User: The target is a DUF2218 domain-containing protein from Pseudokineococcus: MGTTSQTTISSSSPLAPDVLVQRLVQALHGAAEVASNEDRTTLVFPPPASPVGDGPVGSAHLQAGAETVVVDCTAPDSEELSRVEDLLTTRLRTVDQAAADAVVWRRHE

The starting binder is a nanobody: QVQLQESGGGLVQAGGSLRLSCAVSGISISNYDMYWYRQAPGKQRELVAIIDTYGDRYYADSAKGRFTISRDNTKNTVYLQMDNLKPEDTAVYYCNAYSSSSTYWGQGTQVTVSS

This is the structural model for those sequences.
């Protein structure tokens, strides 16, 4: 249900993939609800309990592998999906500019 | 019409356990990510746990290792098993059903943990 996309981030800095995830979550301060398990971090936009915000509507999963972070986004439609992608890319740029500049989102059918 | 009805709250001593239930009618939870939130007096409502449509479970740091979310799609019910309870867990607990097209909240159940 809804529209999905994915990117794979290769860190261009000495940051390990799990550290990159932590930094990106910090850069998203207040923009998403965050929860995690051993394998993945999930982000929900906007935080369901927040009455305030003009941010995107959707969700993302971040999975740190050995050398990369896989990001899966989901949103109600293509417009909201673009807003989630743009927010994540913008915030990634504050953490790792080269990685953010190389991001390519691949839409799923 | 959609209803989410929490139950299972109450008074328990620290170290004890409670199991919360969220019975849902009007929608099938199989199509929804299901959430537990809580709100203590004077504090913001905060996330506790998520179980997605695939059954993958996620927790806030405050809940990891002590709480377990689960779902039973055939009973249209979500659960929160809370173990090793602490006074800091005292709050009203809410369930929430989320999808890309809609969101629904329950009315909450009070959990009080005495020392």
């Amino acid at each position: 249900m809804g529209t999905t996309s994915q990117t794979t981030i290769s860190s261009s800095s000495p940051l390990a993939p799990d550290v990159l995830v932590q930094r990106l979550v910090q850069a998203l301060h207040g923009a998403a609800e965050v929860a995690s398990n051993e394998d993945r971090t999930t982000l929900v936009f906007p935080p369901p309990a927040s009455p305030v915000g003009d941010g995107p509507v959707g969700s993302a999963h971040l999975q740190a592998g050995a050398e990369t972070v896989v990001v899966d986004c989901t949103a109600p439609d293509s417009e909201e999906l673009s807003r989630v992608e743009d927010l994540l890319t913008t915030r990634l740029r504050t953490v790792d500019q080269a990685a953010a500049d190389a991001v390519v989102w691949r839409r799923h059918e | 019409q959609v209803q989410l009805q929490e139950s299972g709250g109450g008074l328990v001593q620290a170290g004890g356990s409670l199991r919360l239930s969220c019975a849902v009618s009007g929608i099938s939870i199989s199509n929804y990510d299901m959430y537990w939130y809580r709100q203590a007096p004077g504090k913001q409502r905060e996330l506790v746990a998520i179980i997605d449509t695939y059954g993958d479970r996620y927790y806030a740091d405050s809940a990891k290792g002590r709480f377990t979310i689960s779902r039973d799609n055939t009973k249209n019910t979500v659960y929160l098993q809370m173990d090793n309870l602490k006074p800091e867990d005292t709050a009203v607990y809410y369930c929430n059903a989320y999808s890309s097209s809609s969101t629904y909240w329950g009315q909450g159940t009070q959990v009080t943990v005495s020392s």

Where do they meet?

Expert: All structures and outcomes here are computed, not measured, so real binding may differ. With each chain numbered sequentially, the binder's CDR2 lies along target Ala35, Ser36 and Asn37 and reaches Arg40, Thr42 and His61. The framework rests against target Glu33, Pro48 and Ala49, CDR1 meets Val44, and CDR3 touches Pro76.

User: What does Asp52→Asn do in the binder's CDR2?

Expert: The design ranks far lower than the start. Asp52 only grazes target Arg40, yet with Asn the binder cannot be placed reliably. The two side chains are similar in shape, so the negative charge near that arginine may be what matters.

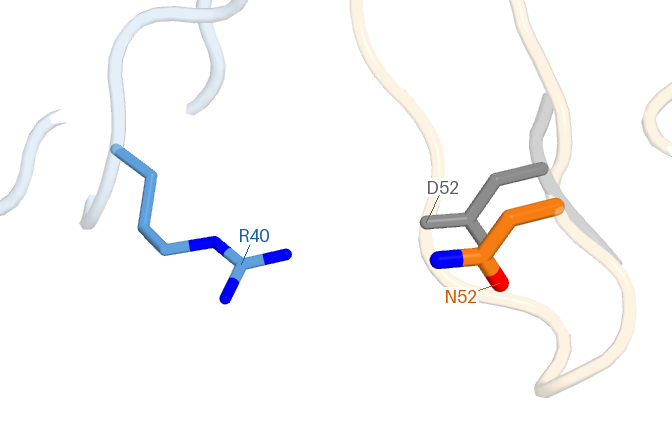
Asp52→Asn beside target Arg40, with the old side chain gray, the new one orange and the target blue. The close-ups each come from a single predicted structure, whose polar contacts are dashed; a bond that most other predictions lack is treated as absent in the text.

User: And Arg57→Thr, in the same loop?

Expert: Predicted binding is essentially unchanged, so Arg stays. Either residue makes a backbone hydrogen bond to target Asn37, an interaction that does not call for a long, charged side chain.

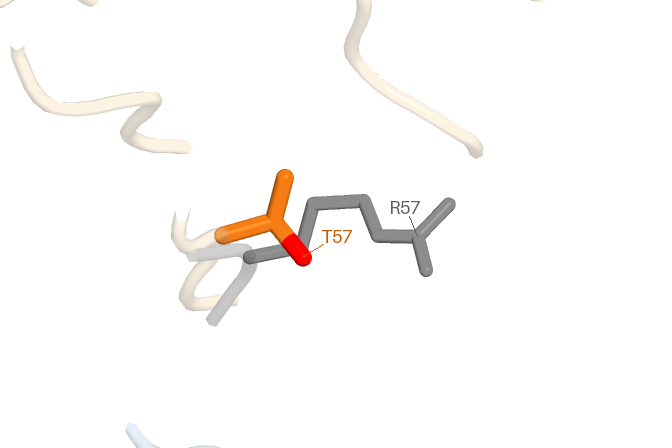
Arg57→Thr, with no target residue near enough to show.

User: What about its neighbour, Tyr58→Gly?

Expert: It underperforms the start badly in silico. Tyr58 lies against target Ala35, Ser36, Asn37, Arg40, Thr42 and His61, and hydrogen-bonds to Arg40. Glycine has no side chain to cover that patch, which probably explains why no dependable binding arrangement emerges.

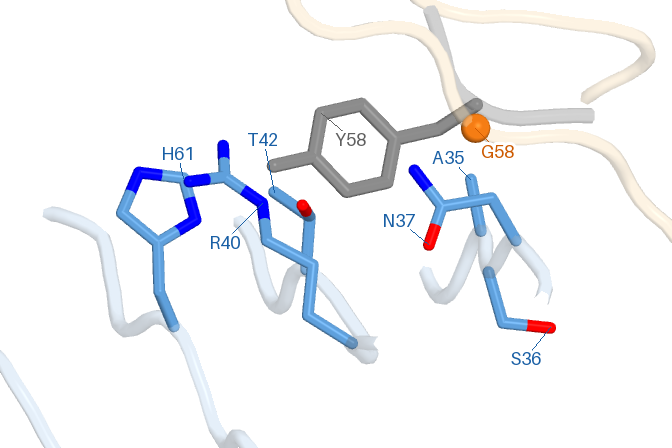
Tyr58→Gly among target Ala35, Ser36, Asn37, Arg40, Thr42 and His61.

User: How does Tyr98→Arg in CDR3 fare?

Expert: It ranks higher and becomes the best design so far. The tyrosine only skims target Phe45, Val57 and Gly58, whereas arginine settles against Pro47. A long, flexible side chain may fit this surface more easily than a rigid ring.

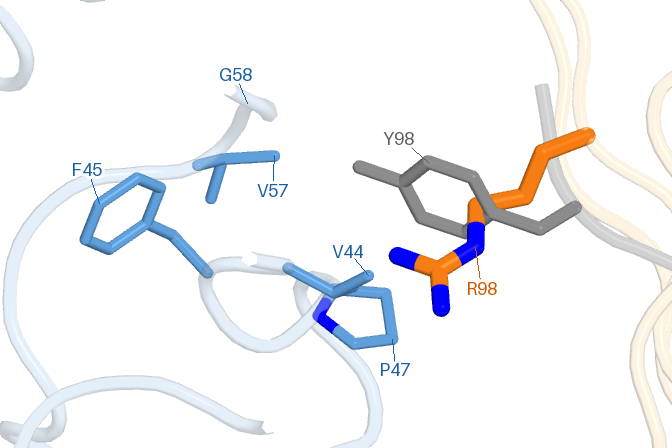
Tyr98→Arg near target Val44, Phe45, Pro47, Val57 and Gly58.

User: With Arg98 in place, what does Ser100→Asp do in CDR3?

Expert: The ranking hardly moves, and the substitution is not kept. In this background, Ser100 rests on target Met1 and hydrogen-bonds to the backbone of Gly2. Aspartate touches both without that bond, suggesting the bond adds little.

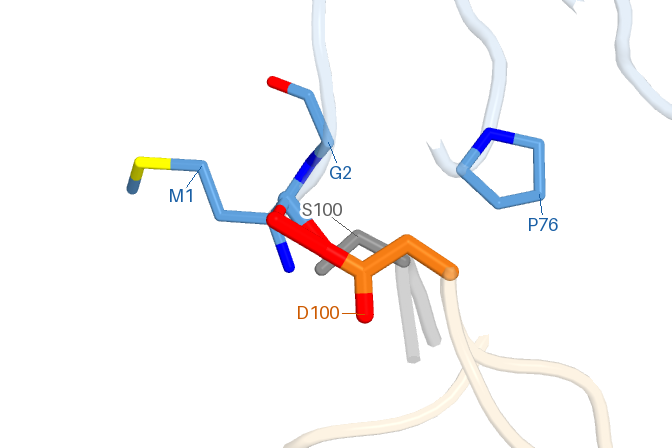
Ser100→Asp near target Met1, Gly2 and Pro76.

User: Back in CDR2, what about Tyr58→Ile?

Expert: Predicted binding is far weaker than for the best design so far, and the binder's placement becomes uncertain. Isoleucine is hydrophobic, but it lacks the flat ring that spreads over the patch around target Ala35 and His61, and its side chain cannot hydrogen-bond to Arg40. Hydrophobicity alone seems insufficient.

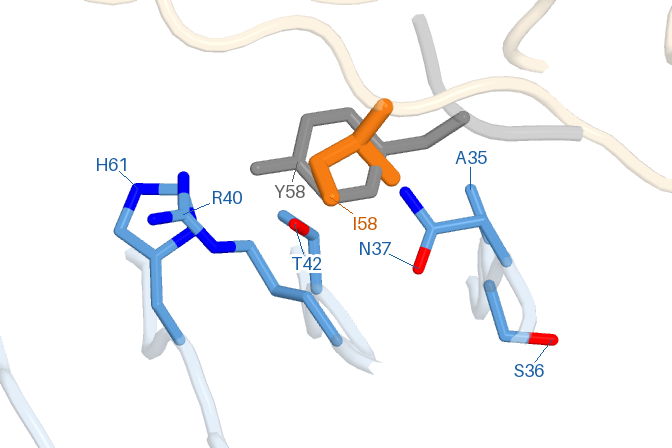
Tyr58→Ile with target residues including Ala35, Arg40 and His61.

User: And Tyr58→Arg?

Expert: This design ranks far lower, with no reliable model of the complex. Arginine is large and can form hydrogen bonds, but it gives up the aromatic ring and would bring a positive charge close to target Arg40. Both shape and charge may count against it.

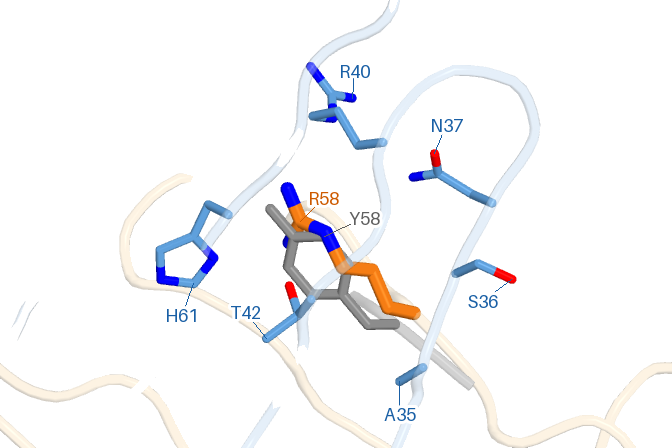
Tyr58→Arg with target residues including Asn37, Arg40 and Thr42.

User: What happens with Ser100→Gly?

Expert: It outperforms the best design so far in silico and is carried forward with Arg98. Serine's contacts with target Met1 and Gly2 give way to faint ones with Met1 and Pro76, while binder Leu47 gains a backbone hydrogen bond to target Glu33. Glycine's small size or flexibility may let the nanobody seat itself better.

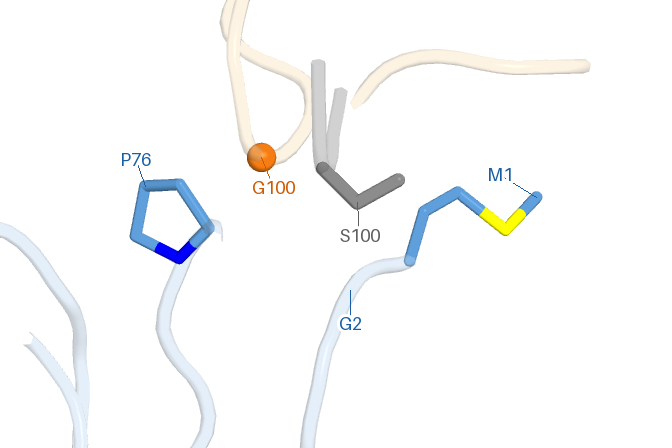
Ser100→Gly near target Met1, Gly2 and Pro76.

User: How about Arg57→Trp in CDR2?

Expert: Predicted binding is much weaker, so Arg remains. The backbone hydrogen bond to target Asn37 survives, and the contacts do not explain the drop. Since threonine is tolerated, tryptophan's bulk is a likelier cause than the lost charge.

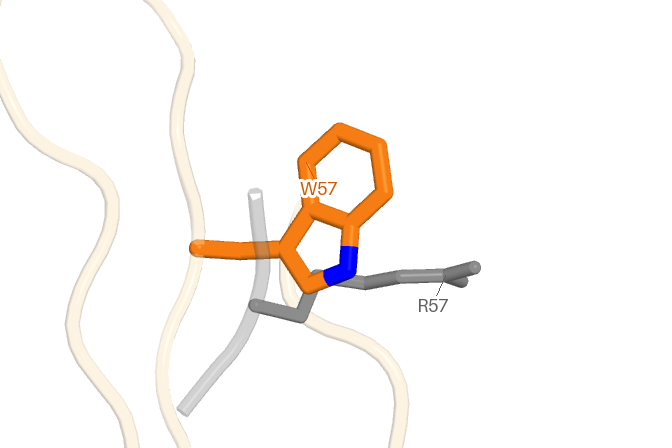
Arg57→Trp, with no target residue close enough to appear.

User: What does Ser101→Tyr do in CDR3?

Expert: The design ranks higher, so Tyr101 joins Arg98 and Gly100 in the best design so far. Serine scarcely reaches target Pro76. Tyrosine lies against target Val57, Pro76 and Asp77 in loops and Glu80 in a helix, and hydrogen-bonds to Asp77. That mixed surface plausibly suits it, with valine and proline for the ring and an acceptor for the hydroxyl.

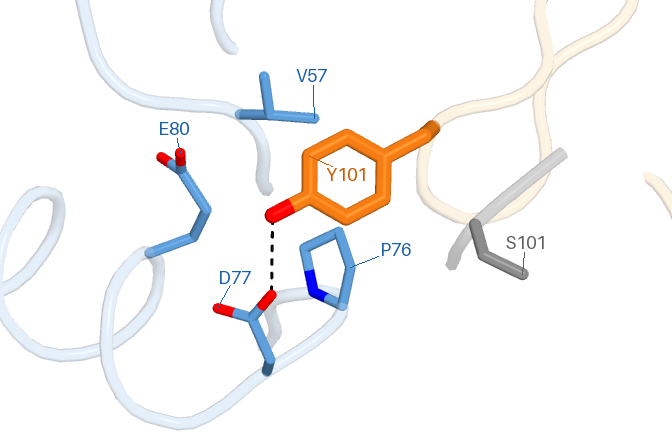
Ser101→Tyr beside target Val57, Pro76, Asp77 and Glu80.

User: And Tyr101→Phe from there?

Expert: It underperforms by a wide margin in silico, so Tyr stays. Only the hydroxyl is removed, yet the bond to target Asp77 disappears and the ring keeps no stable contact. Binder Tyr37 and Trp105 also lose touch with target Pro48. The hydroxyl appears to anchor the ring and perhaps steadies the wider interface.

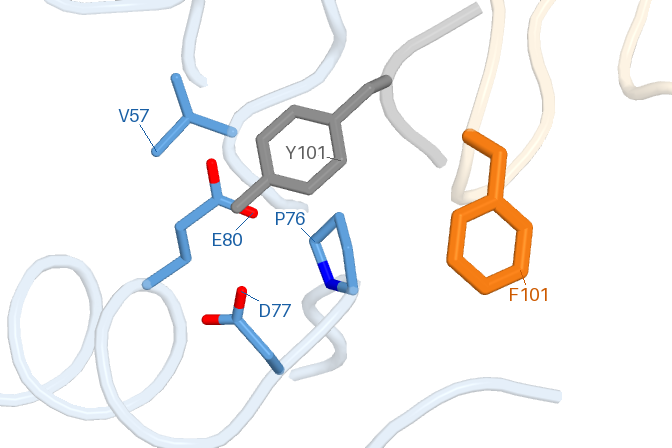
Tyr101→Phe beside target Val57, Pro76, Asp77 and Glu80.

User: What about Ser28→Thr in CDR1?

Expert: It ranks about level and is not adopted. Neither residue makes lasting contact with the target, so the extra methyl group presumably has nothing to engage.

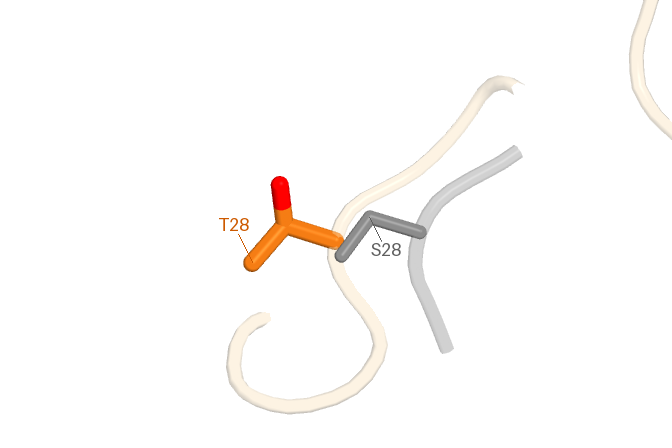
Ser28→Thr, with no target residue in drawing range.

User: And Thr103→Gln in CDR3?

Expert: Predicted binding stays about the same, and Thr is retained. Neither side chain engages the target consistently. Binder Arg98 gains a hydrogen bond to the backbone of target Phe45, but with no evident benefit.

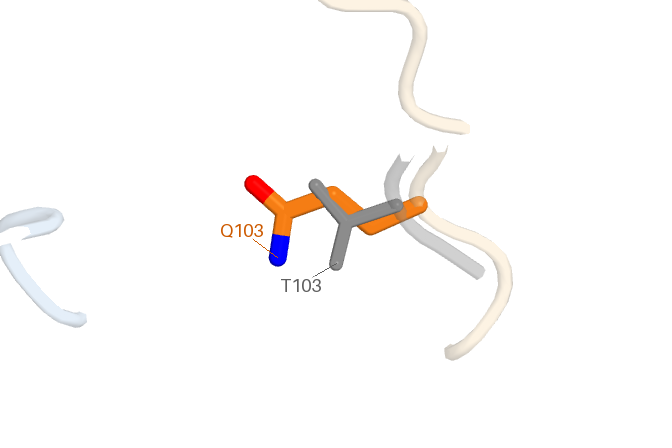
Thr103→Gln, with no target residue near enough to show.

User: How does Asp56→Glu in CDR2 compare?

Expert: The two designs perform alike in silico, so Asp stays. Its salt bridge with target Arg40 is replaced by glancing contacts with Asn37 and Arg40. That exact pairing seems dispensable, though the negative charge, which glutamate preserves, could still matter.

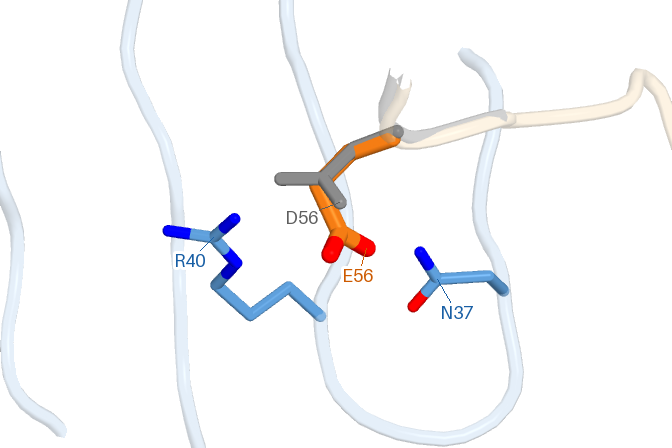
Asp56→Glu near target Asn37 and Arg40.

User: What comes of Arg98→Gln?

Expert: The design ranks much lower and is dropped. In the best design so far, Arg98 only brushes target Val44, Phe45, Pro46 and Pro48, and glutamine holds no steady contact. Binder Ile50 gains contact with target Thr42, but binder Tyr37 leaves target Glu33, and binder Tyr101 loses both its packing and its hydrogen bond with target Asp77. Arginine may therefore help indirectly, by positioning other residues.

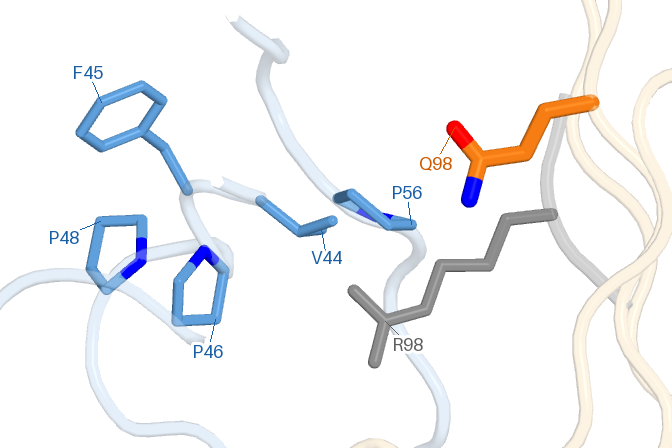
Arg98→Gln near target Val44, Phe45, Pro46, Pro48 and Pro56.

User: And Gly100→Asn?

Expert: Predicted binding is far weaker, so Gly is kept. Glycine lightly touches target Val57 and Pro76, and asparagine does no more with Gly2 and Pro76. Binder Tyr37 gains a hydrogen bond to target Glu33, but binder Leu47 loses its own, and binder Tyr101 separates from target Asp77. Aspartate matches serine here when position 101 is Ser, so a side chain may be especially costly once the loop has to position Tyr101.

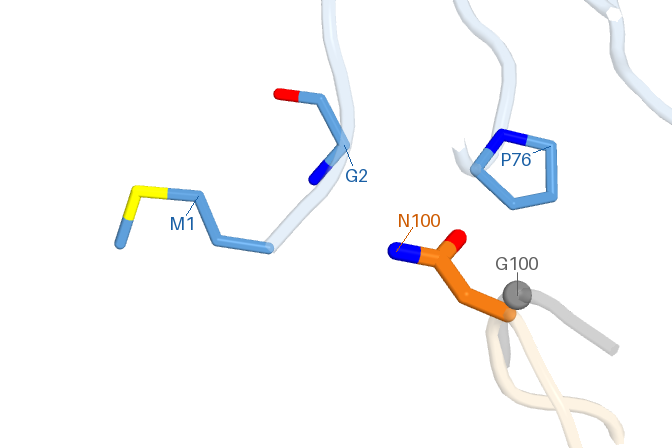
Gly100→Asn near target Met1, Gly2 and Pro76.

User: Which design is best overall?

Expert: Tyr98→Arg + Ser100→Gly + Ser101→Tyr ranks far higher than the start, and its interface is predicted with confidence. Its sequence is: QVQLQESGGGLVQAGGSLRLSCAVSGISISNYDMYWYRQAPGKQRELVAIIDTYGDRYYADSAKGRFTISRDNTKNTVYLQMDNLKPEDTAVYYCNARSGYSTYWGQGTQVTVSS

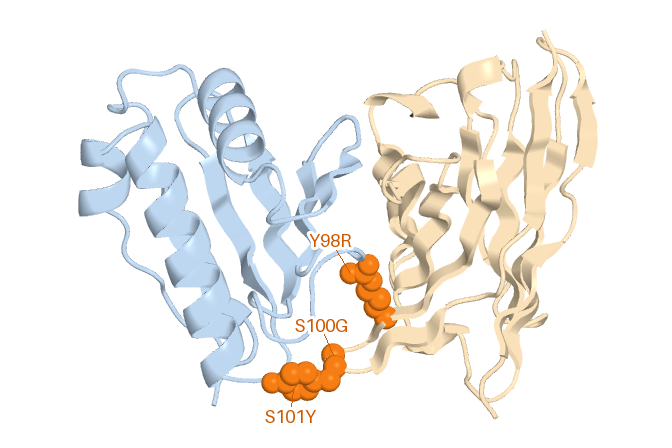
The whole complex, with the target pale blue, the binder pale orange, and Tyr98→Arg + Ser100→Gly + Ser101→Tyr as orange spheres.

User: So what does this target want from a binder?

Expert: The predictions favor a tyrosine on each of two patches. Binder Tyr58 covers the surface around target Ala35, Arg40 and His61, while binder Tyr101 lies on target Val57, Pro76 and Glu80 and hydrogen-bonds to Asp77. In CDR3, they also favor a long, positive arginine at 98 and glycine at 100, which probably act through the overall fit. In CDR2, they prefer acidic Asp52 to its amide near target Arg40.

Around these, binder Leu47, Arg57 and Tyr59 make backbone hydrogen bonds with target Glu33, Asn37 and Ser36 respectively, and the framework aromatics Tyr37 and Trp105 rest on target Pro48.

The predictions argue against Gly, Ile or Arg at binder position 58, Phe at 101, Trp at 57, Gln at 98, and Asn at 52 or 100. Thr at 28 or 57, Glu at 56 and Gln at 103 are tolerated but bring no expected gain.